Variants of a minibinder against a Burkholderiales plasmid stabilization system protein

The target is a plasmid stabilization system protein from Burkholderiales. Its binding site comprises the C-terminal helix and tail, together with neighbouring strands, a loop and a stretch near the N-terminus.

Target sequence: MKTVFLDPVRQDLQDFRRYVINKFGGTAWKATRDKIADAVADIEASPRKGATPPELVDFRMTGYYEVVSGTNRIIYKVDDDTIYVHLVVDTRSDLEDILARRLFRI

Starting minibinder, 92 residues: NPALPDSLSYSARMRRGTVYLTVTLVHRGRTLTVRARAPDDGPMTITISIDGRRVRARRRGRNLVVRLAGRDVPIDLTYLELWIALLRARLR

Predicted structure:
Amino acid sequence: MKTVFLDPVRQDLQDFRRYVINKFGGTAWKATRDKIADAVADIEASPRKGATPPELVDFRMTGYYEVVSGTNRIIYKVDDDTIYVHLVVDTRSDLEDILARRLFRI
Amino acid sequence: NPALPDSLSYSARMRRGTVYLTVTLVHRGRTLTVRARAPDDGPMTITISIDGRRVRARRRGRNLVVRLAGRDVPIDLTYLELWIALLRARLR
């Protein structure tokens, strides 16, 4: 399995890193980063054991999953032997508002 | 502040398995409208208008790109597809 972070997600993680370091310091960021890395490793070991995101429960969709890492939702798609991370967002965020902004990259 | 739109709004409905999504972005008095029609059993089609006039977008990888108020505005097809998937689950 290989994991691909979509470009907007990489940008979000840089923004999140700056927020955590500014608010809680570098040690807190290292702990957060390690938790996300562990979650990705667990996904790579068992990609289809992740939960279905609550917004997508009533499904005809295939391949979308989530895991929660701290206060973050990691939403990803499994396509053959590749994991595509689509979103890393706060667990309380409005998903449609996020998608509307991502549509125009704003 | 140059990236922020004046407004961003959307509406959606589903009829006979086809999802219709309209997303409207207003930036510096110009109105960009993206209309997606996504049937169950066929490809999604996308119509893009600026100030009510249909425009042709340039393709750049997984983005369609249009010129709006002096800047390039991407339309990210990967997130459009995820949004359509969400709407199918919600609108049945």

All structures and effects on binding described here are computed, not measured. Every edit is to the binder, and residues of the target are labelled as such. Each trial is compared with the running best, initially the starting design, and edits are carried forward only where stated.

Trial 1, p.Tyr10Lys + p.Arg90Tyr, is predicted to be damaging. In the first strand, Tyr10 lies against target Glu96 and Ala100 and hydrogen-bonds to target Asp97; lysine forms a salt bridge with that aspartate but leaves the alanine. In the helix, Tyr90 touches target Glu55 in place of arginine's salt bridge to target Glu96, which also loses its hydrogen bond from binder Trp83. Either edit could be responsible.

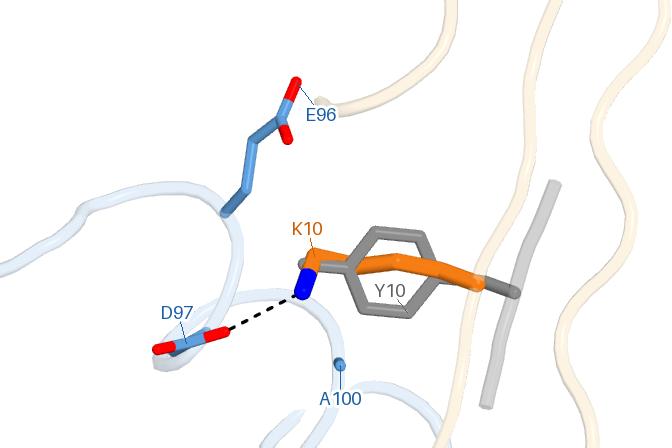
The p.Tyr10Lys edit, with the old side chain in gray, the new one in orange, and target Glu96, Asp97 and Ala100 in blue. In every panel, a dashed line is a polar contact in that particular model; the text counts only contacts that most of the models share.

In trial 2, p.Asp76Gln + p.Arg88Gln is predicted to be tolerated. Strand residue 76 keeps its backbone hydrogen bond to target Leu103 but exchanges a salt bridge with target Arg105 for a hydrogen bond to the backbone of target Arg102, perhaps an even trade. Helix residue 88 makes no lasting target contact in either form.

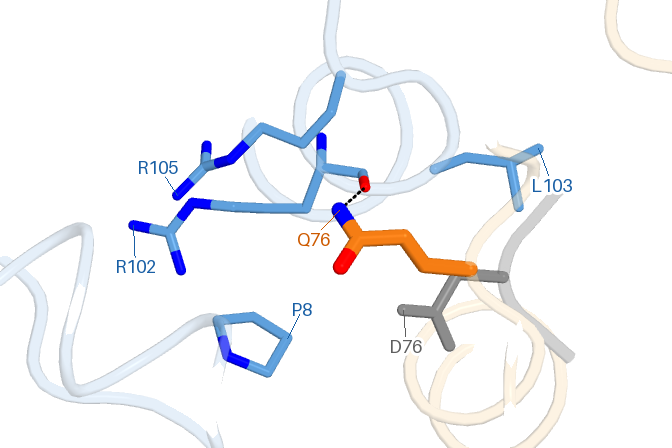
The p.Asp76Gln edit beside target Arg102, Leu103 and Arg105.

Trial 3, p.Pro74Ser, is expected to make little difference. The strand proline rests against target Arg105, whereas serine, which has a free backbone NH, forms a main-chain hydrogen bond with it. Binder His27 and Val73 also reach target Ile106, while some packing elsewhere is lost.

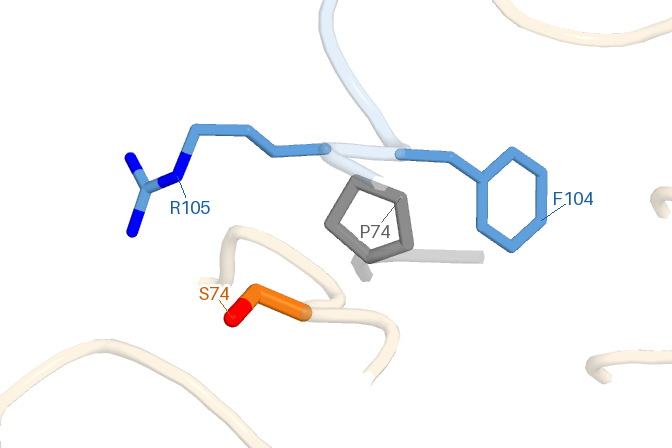
The p.Pro74Ser edit with target Phe104 and Arg105.

Trial 4, p.Tyr79Val + p.Leu86Ile, gives a predicted loss. Helix residue Tyr79 reaches target Pro8, His86, Leu87 and Arg102, but the shorter valine meets only target Leu99, Arg102 and Leu103. Binder Ile86 exchanges target Leu56 and Glu96 for Leu95. Reduced reach, or two β-branched residues in a helix, may be the cause.

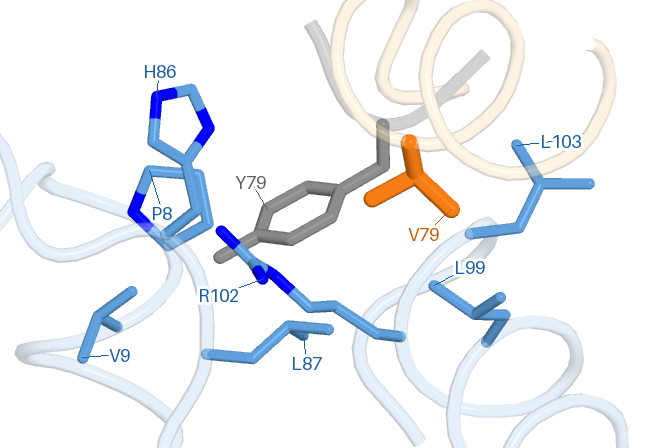
The p.Tyr79Val edit among target Pro8, His86, Leu87 and Arg102.

In trial 5, p.Tyr79Phe is predicted to be severely damaging. The edit removes the hydroxyl available for hydrogen bonding to the backbone of target His86. No reliable bound structure emerges, so the loss cannot be traced to that bond.

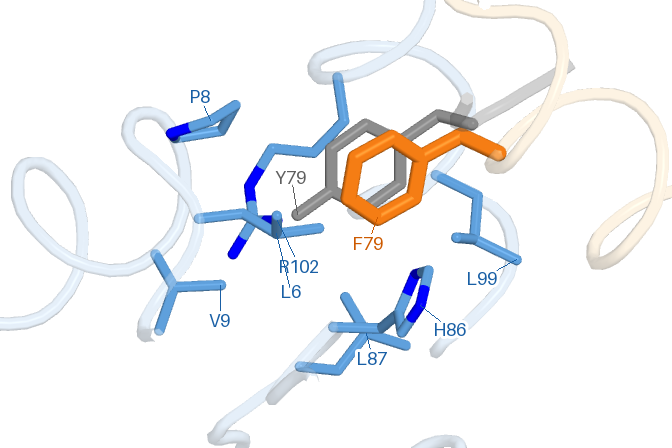
The p.Tyr79Phe edit near target Pro8, His86 and Leu87.

Trial 6, p.Val34Tyr, is expected to hurt. Both side chains meet target Phe104 from the third strand, but with tyrosine, binder Val23 and Asp76 lose contact with target Leu103, including the backbone hydrogen bond. The larger ring may displace the target's tail, despite new contacts with its Ile106.

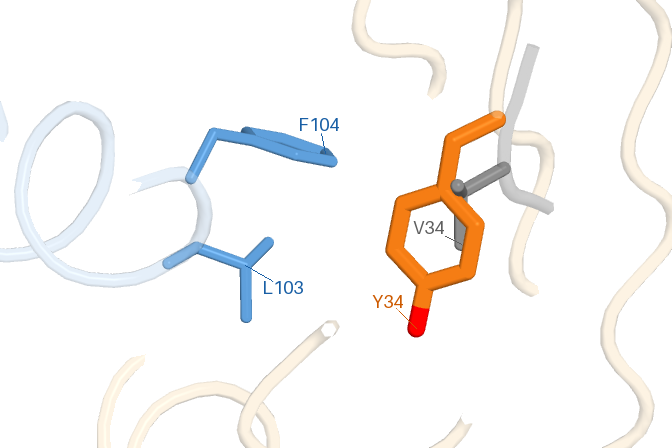
The p.Val34Tyr edit beside target Leu103 and Phe104.

Trial 7, p.Arg90Glu, brings a predicted loss. The salt bridge to target Glu96 gives way to two neighbouring negative charges, which probably repel. That glutamate also loses its contact with binder Tyr10 and its hydrogen bond from binder Trp83.

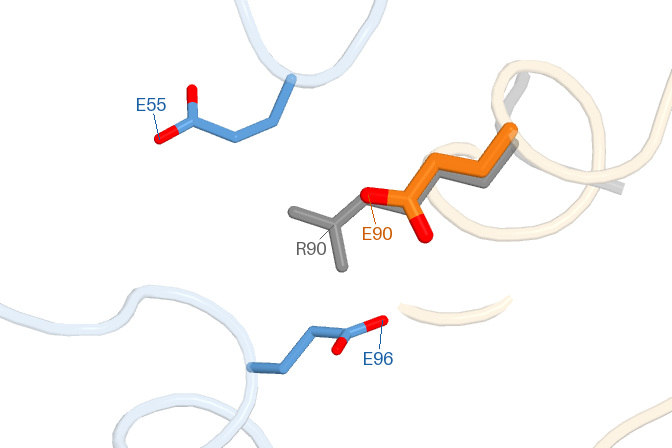
The p.Arg90Glu edit with target Glu55 and Glu96.

In trial 8, p.Tyr79Trp produces a large predicted loss. An indole may be too bulky for the space tyrosine occupies between target Pro8, His86, Leu87 and Arg102, but the modelled complex is too uncertain to show this.

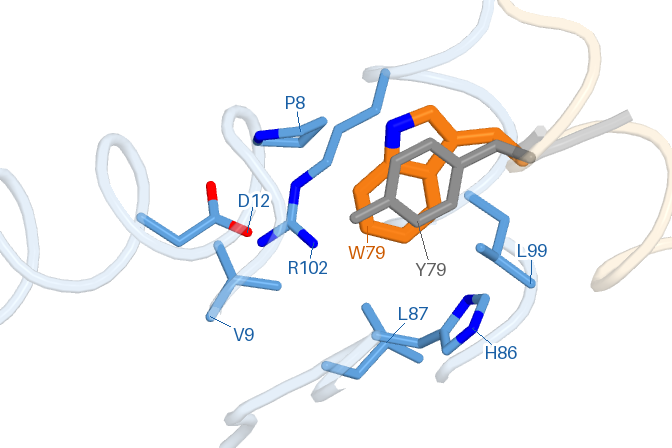
The p.Tyr79Trp edit among target Pro8, Asp12, His86 and Leu87.

Trial 9, p.Arg92Ala, is predicted to be tolerated. The binder's last residue gives up a salt bridge with target Asp58 and gains nothing in return, suggesting that this ion pair at the chain end contributes little.

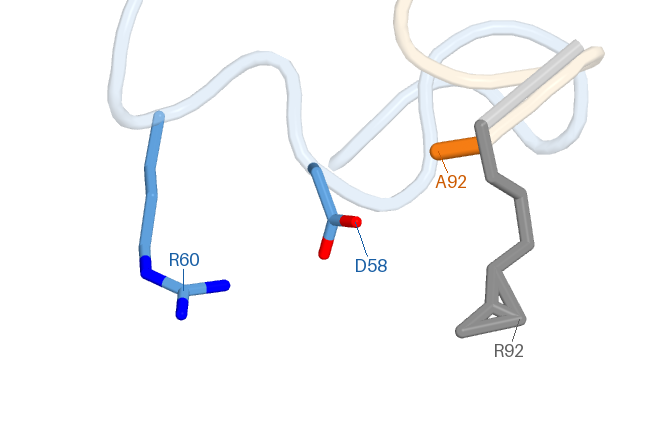
The p.Arg92Ala edit near target Asp58 and Arg60.

Trial 10, p.Pro74Ser + p.Thr78Asp, is predicted to be advantageous, and both edits enter the running best. Ser74 again bonds to the backbone of target Arg105, and binder His27, Arg71 and Val73 gather around target Ile106. In the helix, Thr78 only grazes target Leu6 and His86, whereas aspartate settles against the leucine. Since p.Pro74Ser alone is neutral, Asp78 appears to matter, by itself or together with the serine.

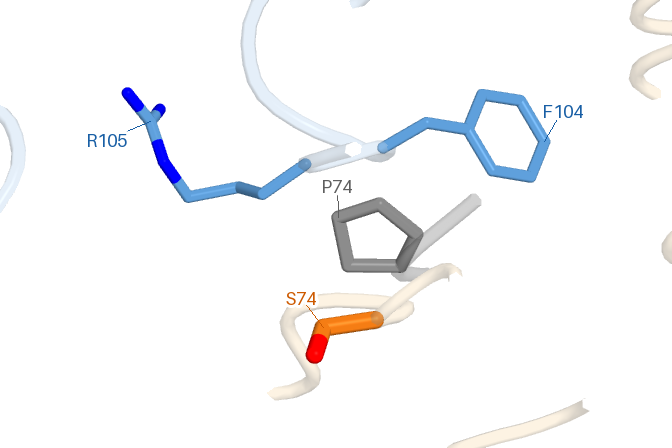
The p.Pro74Ser edit beside target Phe104 and Arg105.

In trial 11, p.Ala89Leu is expected to hurt. Near the end of the helix, alanine touches target Leu56, and leucine extends to target Glu55 and Val57 as well. Elsewhere, binder Asp78 leaves target Leu6 and binder Arg90 gains a salt bridge with target Asp94. These contacts do not clearly explain the result.

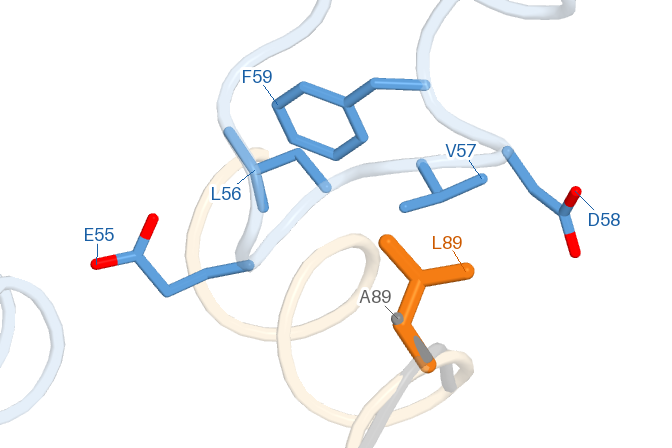
The p.Ala89Leu edit with target Glu55, Leu56 and Val57.

Trial 12, p.Leu25Gln + p.Leu82Val, is predicted to be strongly damaging. Gln25 in the second strand adds a contact with target Ile106 but puts a polar amide against target Phe104. Val82 keeps target Tyr64 and Leu99 and adds Leu56, although valine suits a helix less well than leucine. Either chemical mismatch could contribute.

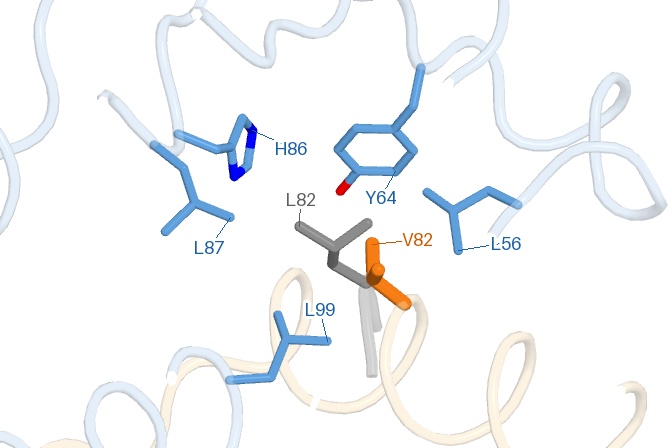
The p.Leu82Val edit among target Leu56, Tyr64 and Leu99.

Trial 13, p.Asp76Ser, yields a predicted gain and is carried forward. The backbone hydrogen bond to target Leu103 is unchanged, so the contacts offer no explanation. In this background the aspartate has no salt bridge with target Arg105, and removing an unpaired charge may lower the cost of shedding water.

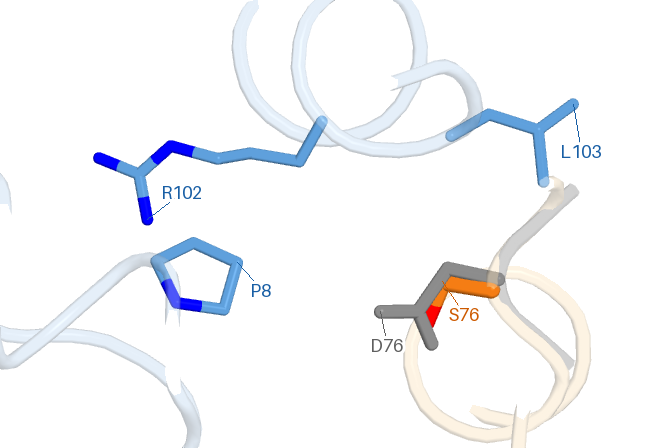
The p.Asp76Ser edit near target Pro8, Arg102 and Leu103.

In trial 14, p.Ile75Leu + p.Ala89Asp is predicted to be damaging. Strand residue 75 stays against target Leu103 and Phe104. Asp89 leaves target Leu56 and hydrogen-bonds to the backbone of target Asp58, bringing two carboxylates close together. Repulsion is a plausible cause, though the edits are not tested separately.

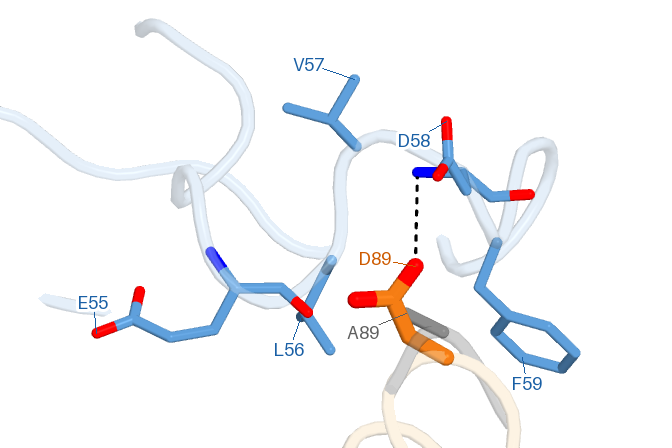
The p.Ala89Asp edit beside target Leu56, Asp58 and Phe59.

Trial 15, p.Trp83Val, gives a large predicted loss. From the helix, tryptophan spans target Glu96, Leu99, Ala100 and Leu103 and donates a hydrogen bond to the glutamate. Valine reaches only target Leu99, probably leaving much of this surface uncovered.

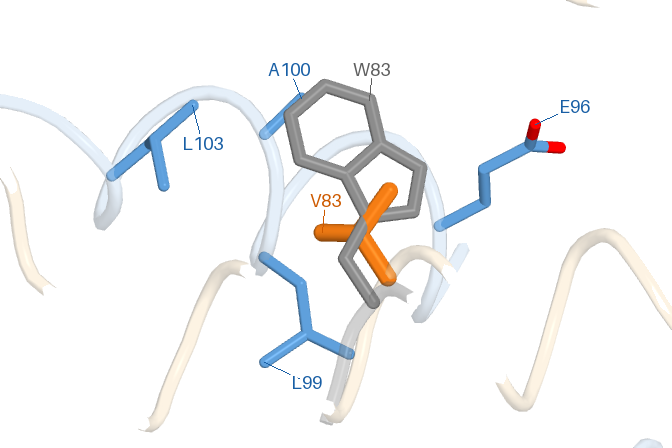
The p.Trp83Val edit with target Glu96, Leu99, Ala100 and Leu103.

Trial 16 applies p.Tyr79Phe to the current running best, where it is predicted to be tolerated. The hydrogen bond to target His86 disappears, but the ring keeps its contacts with target Leu6, Pro8, His86, Leu87, Leu99 and Arg102. The contrast with trial 5 suggests that the edits at binder positions 74, 76 and 78 make the hydroxyl dispensable.

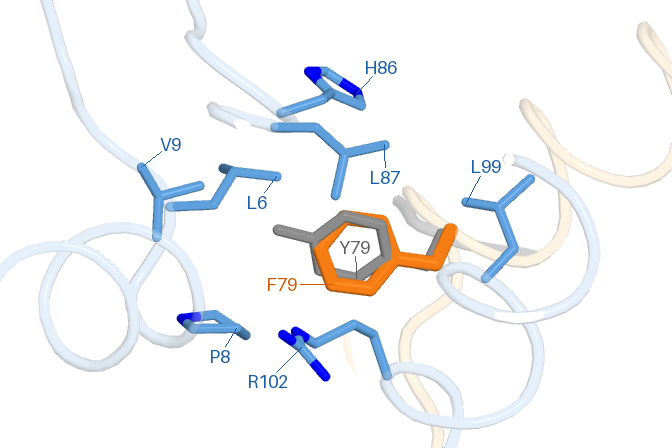
The p.Tyr79Phe edit among target Leu6, Pro8, His86 and Leu99.

In trial 17, p.Ala85Pro is expected to help, and it joins the running best. Alanine lies against target Phe59 and Tyr64, whereas proline meets target Leu56, as binder Leu86 now does too. Proline usually disturbs a helix, but here it may reshape the last turns to suit the target's loop.

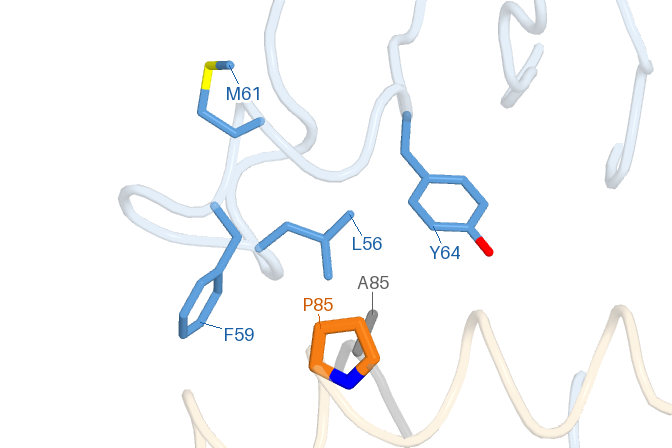
The p.Ala85Pro edit near target Leu56, Phe59 and Tyr64.

Trial 18, p.Leu25Ala, is predicted to be neutral. Alanine still touches target Phe104, so a small nonpolar group seems sufficient where other binder residues also surround the ring.

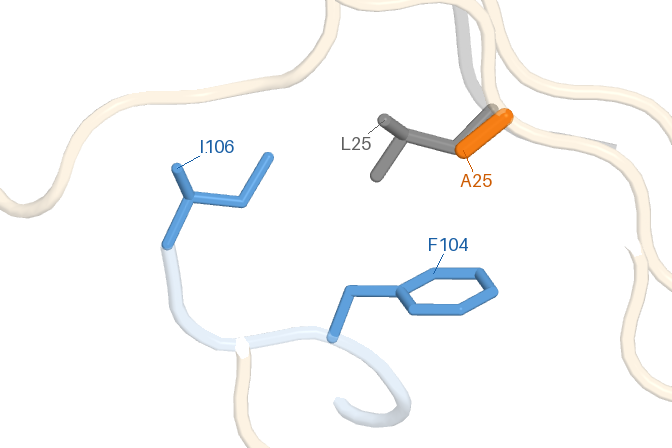
The p.Leu25Ala edit beside target Phe104 and Ile106.

In trial 19, p.Arg92Lys is expected neither to help nor to hurt. Arginine only brushes target Phe59 and lysine has no persistent contact, consistent with the tolerance of alanine here.

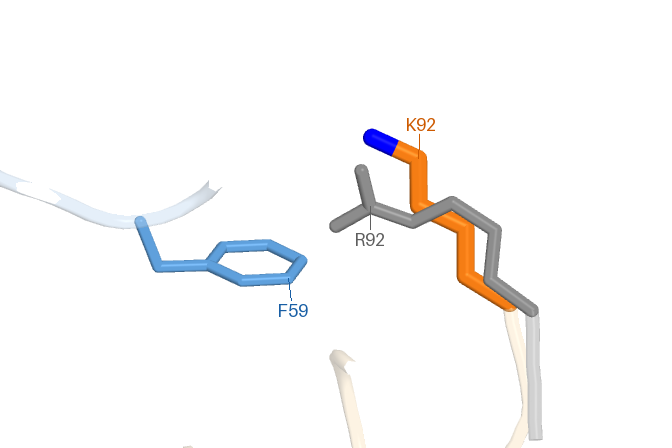
The p.Arg92Lys edit with target Phe59.

The best design overall is that of trial 17, p.Pro74Ser + p.Asp76Ser + p.Thr78Asp + p.Ala85Pro. It represents a large predicted gain over the start, and its interface is modelled with confidence.

Final sequence: NPALPDSLSYSARMRRGTVYLTVTLVHRGRTLTVRARAPDDGPMTITISIDGRRVRARRRGRNLVVRLAGRDVSISLDYLELWIPLLRARLR

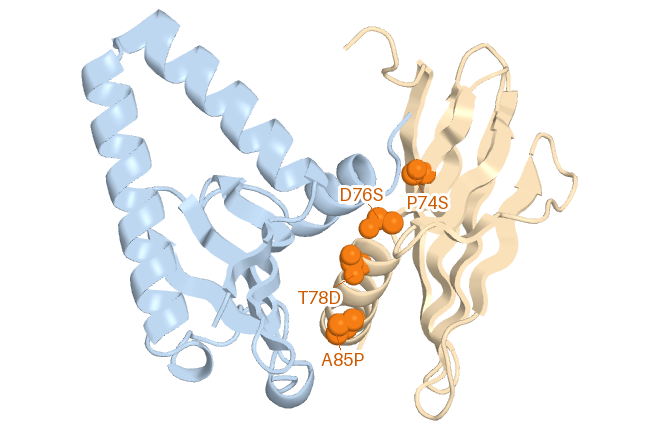
The whole final complex, with the target in pale blue, the binder in pale orange and the side chains that differ from the start as orange spheres.

The predictions favor a binder that holds the target's tail with its sheet and covers the adjoining surface with its helix. Nonpolar side chains at binder positions 8, 23, 25, 32, 34 and 75 surround target Phe104, with alanine sufficient at 25 and tyrosine disfavored at 34. Serines at binder positions 74 and 76 pair, backbone to backbone, with target Arg105 and Leu103.

Along the binder's helix, the predictions favor aspartate at 78, tryptophan at 83, proline at 85 and a small residue at 89. Position 79 suits a single aromatic ring, with tyrosine more dependable than phenylalanine. Binder Arg90 supplies a positive charge beside target Glu96, which binder Tyr10 and Trp83 also contact, while position 92 matters little. The changes to avoid are shrinking residue 83, enlarging residue 34, 79 or 89, placing acidic side chains near target Glu96 or possibly target Asp58, and combining a polar residue at binder position 25 with valine at 82.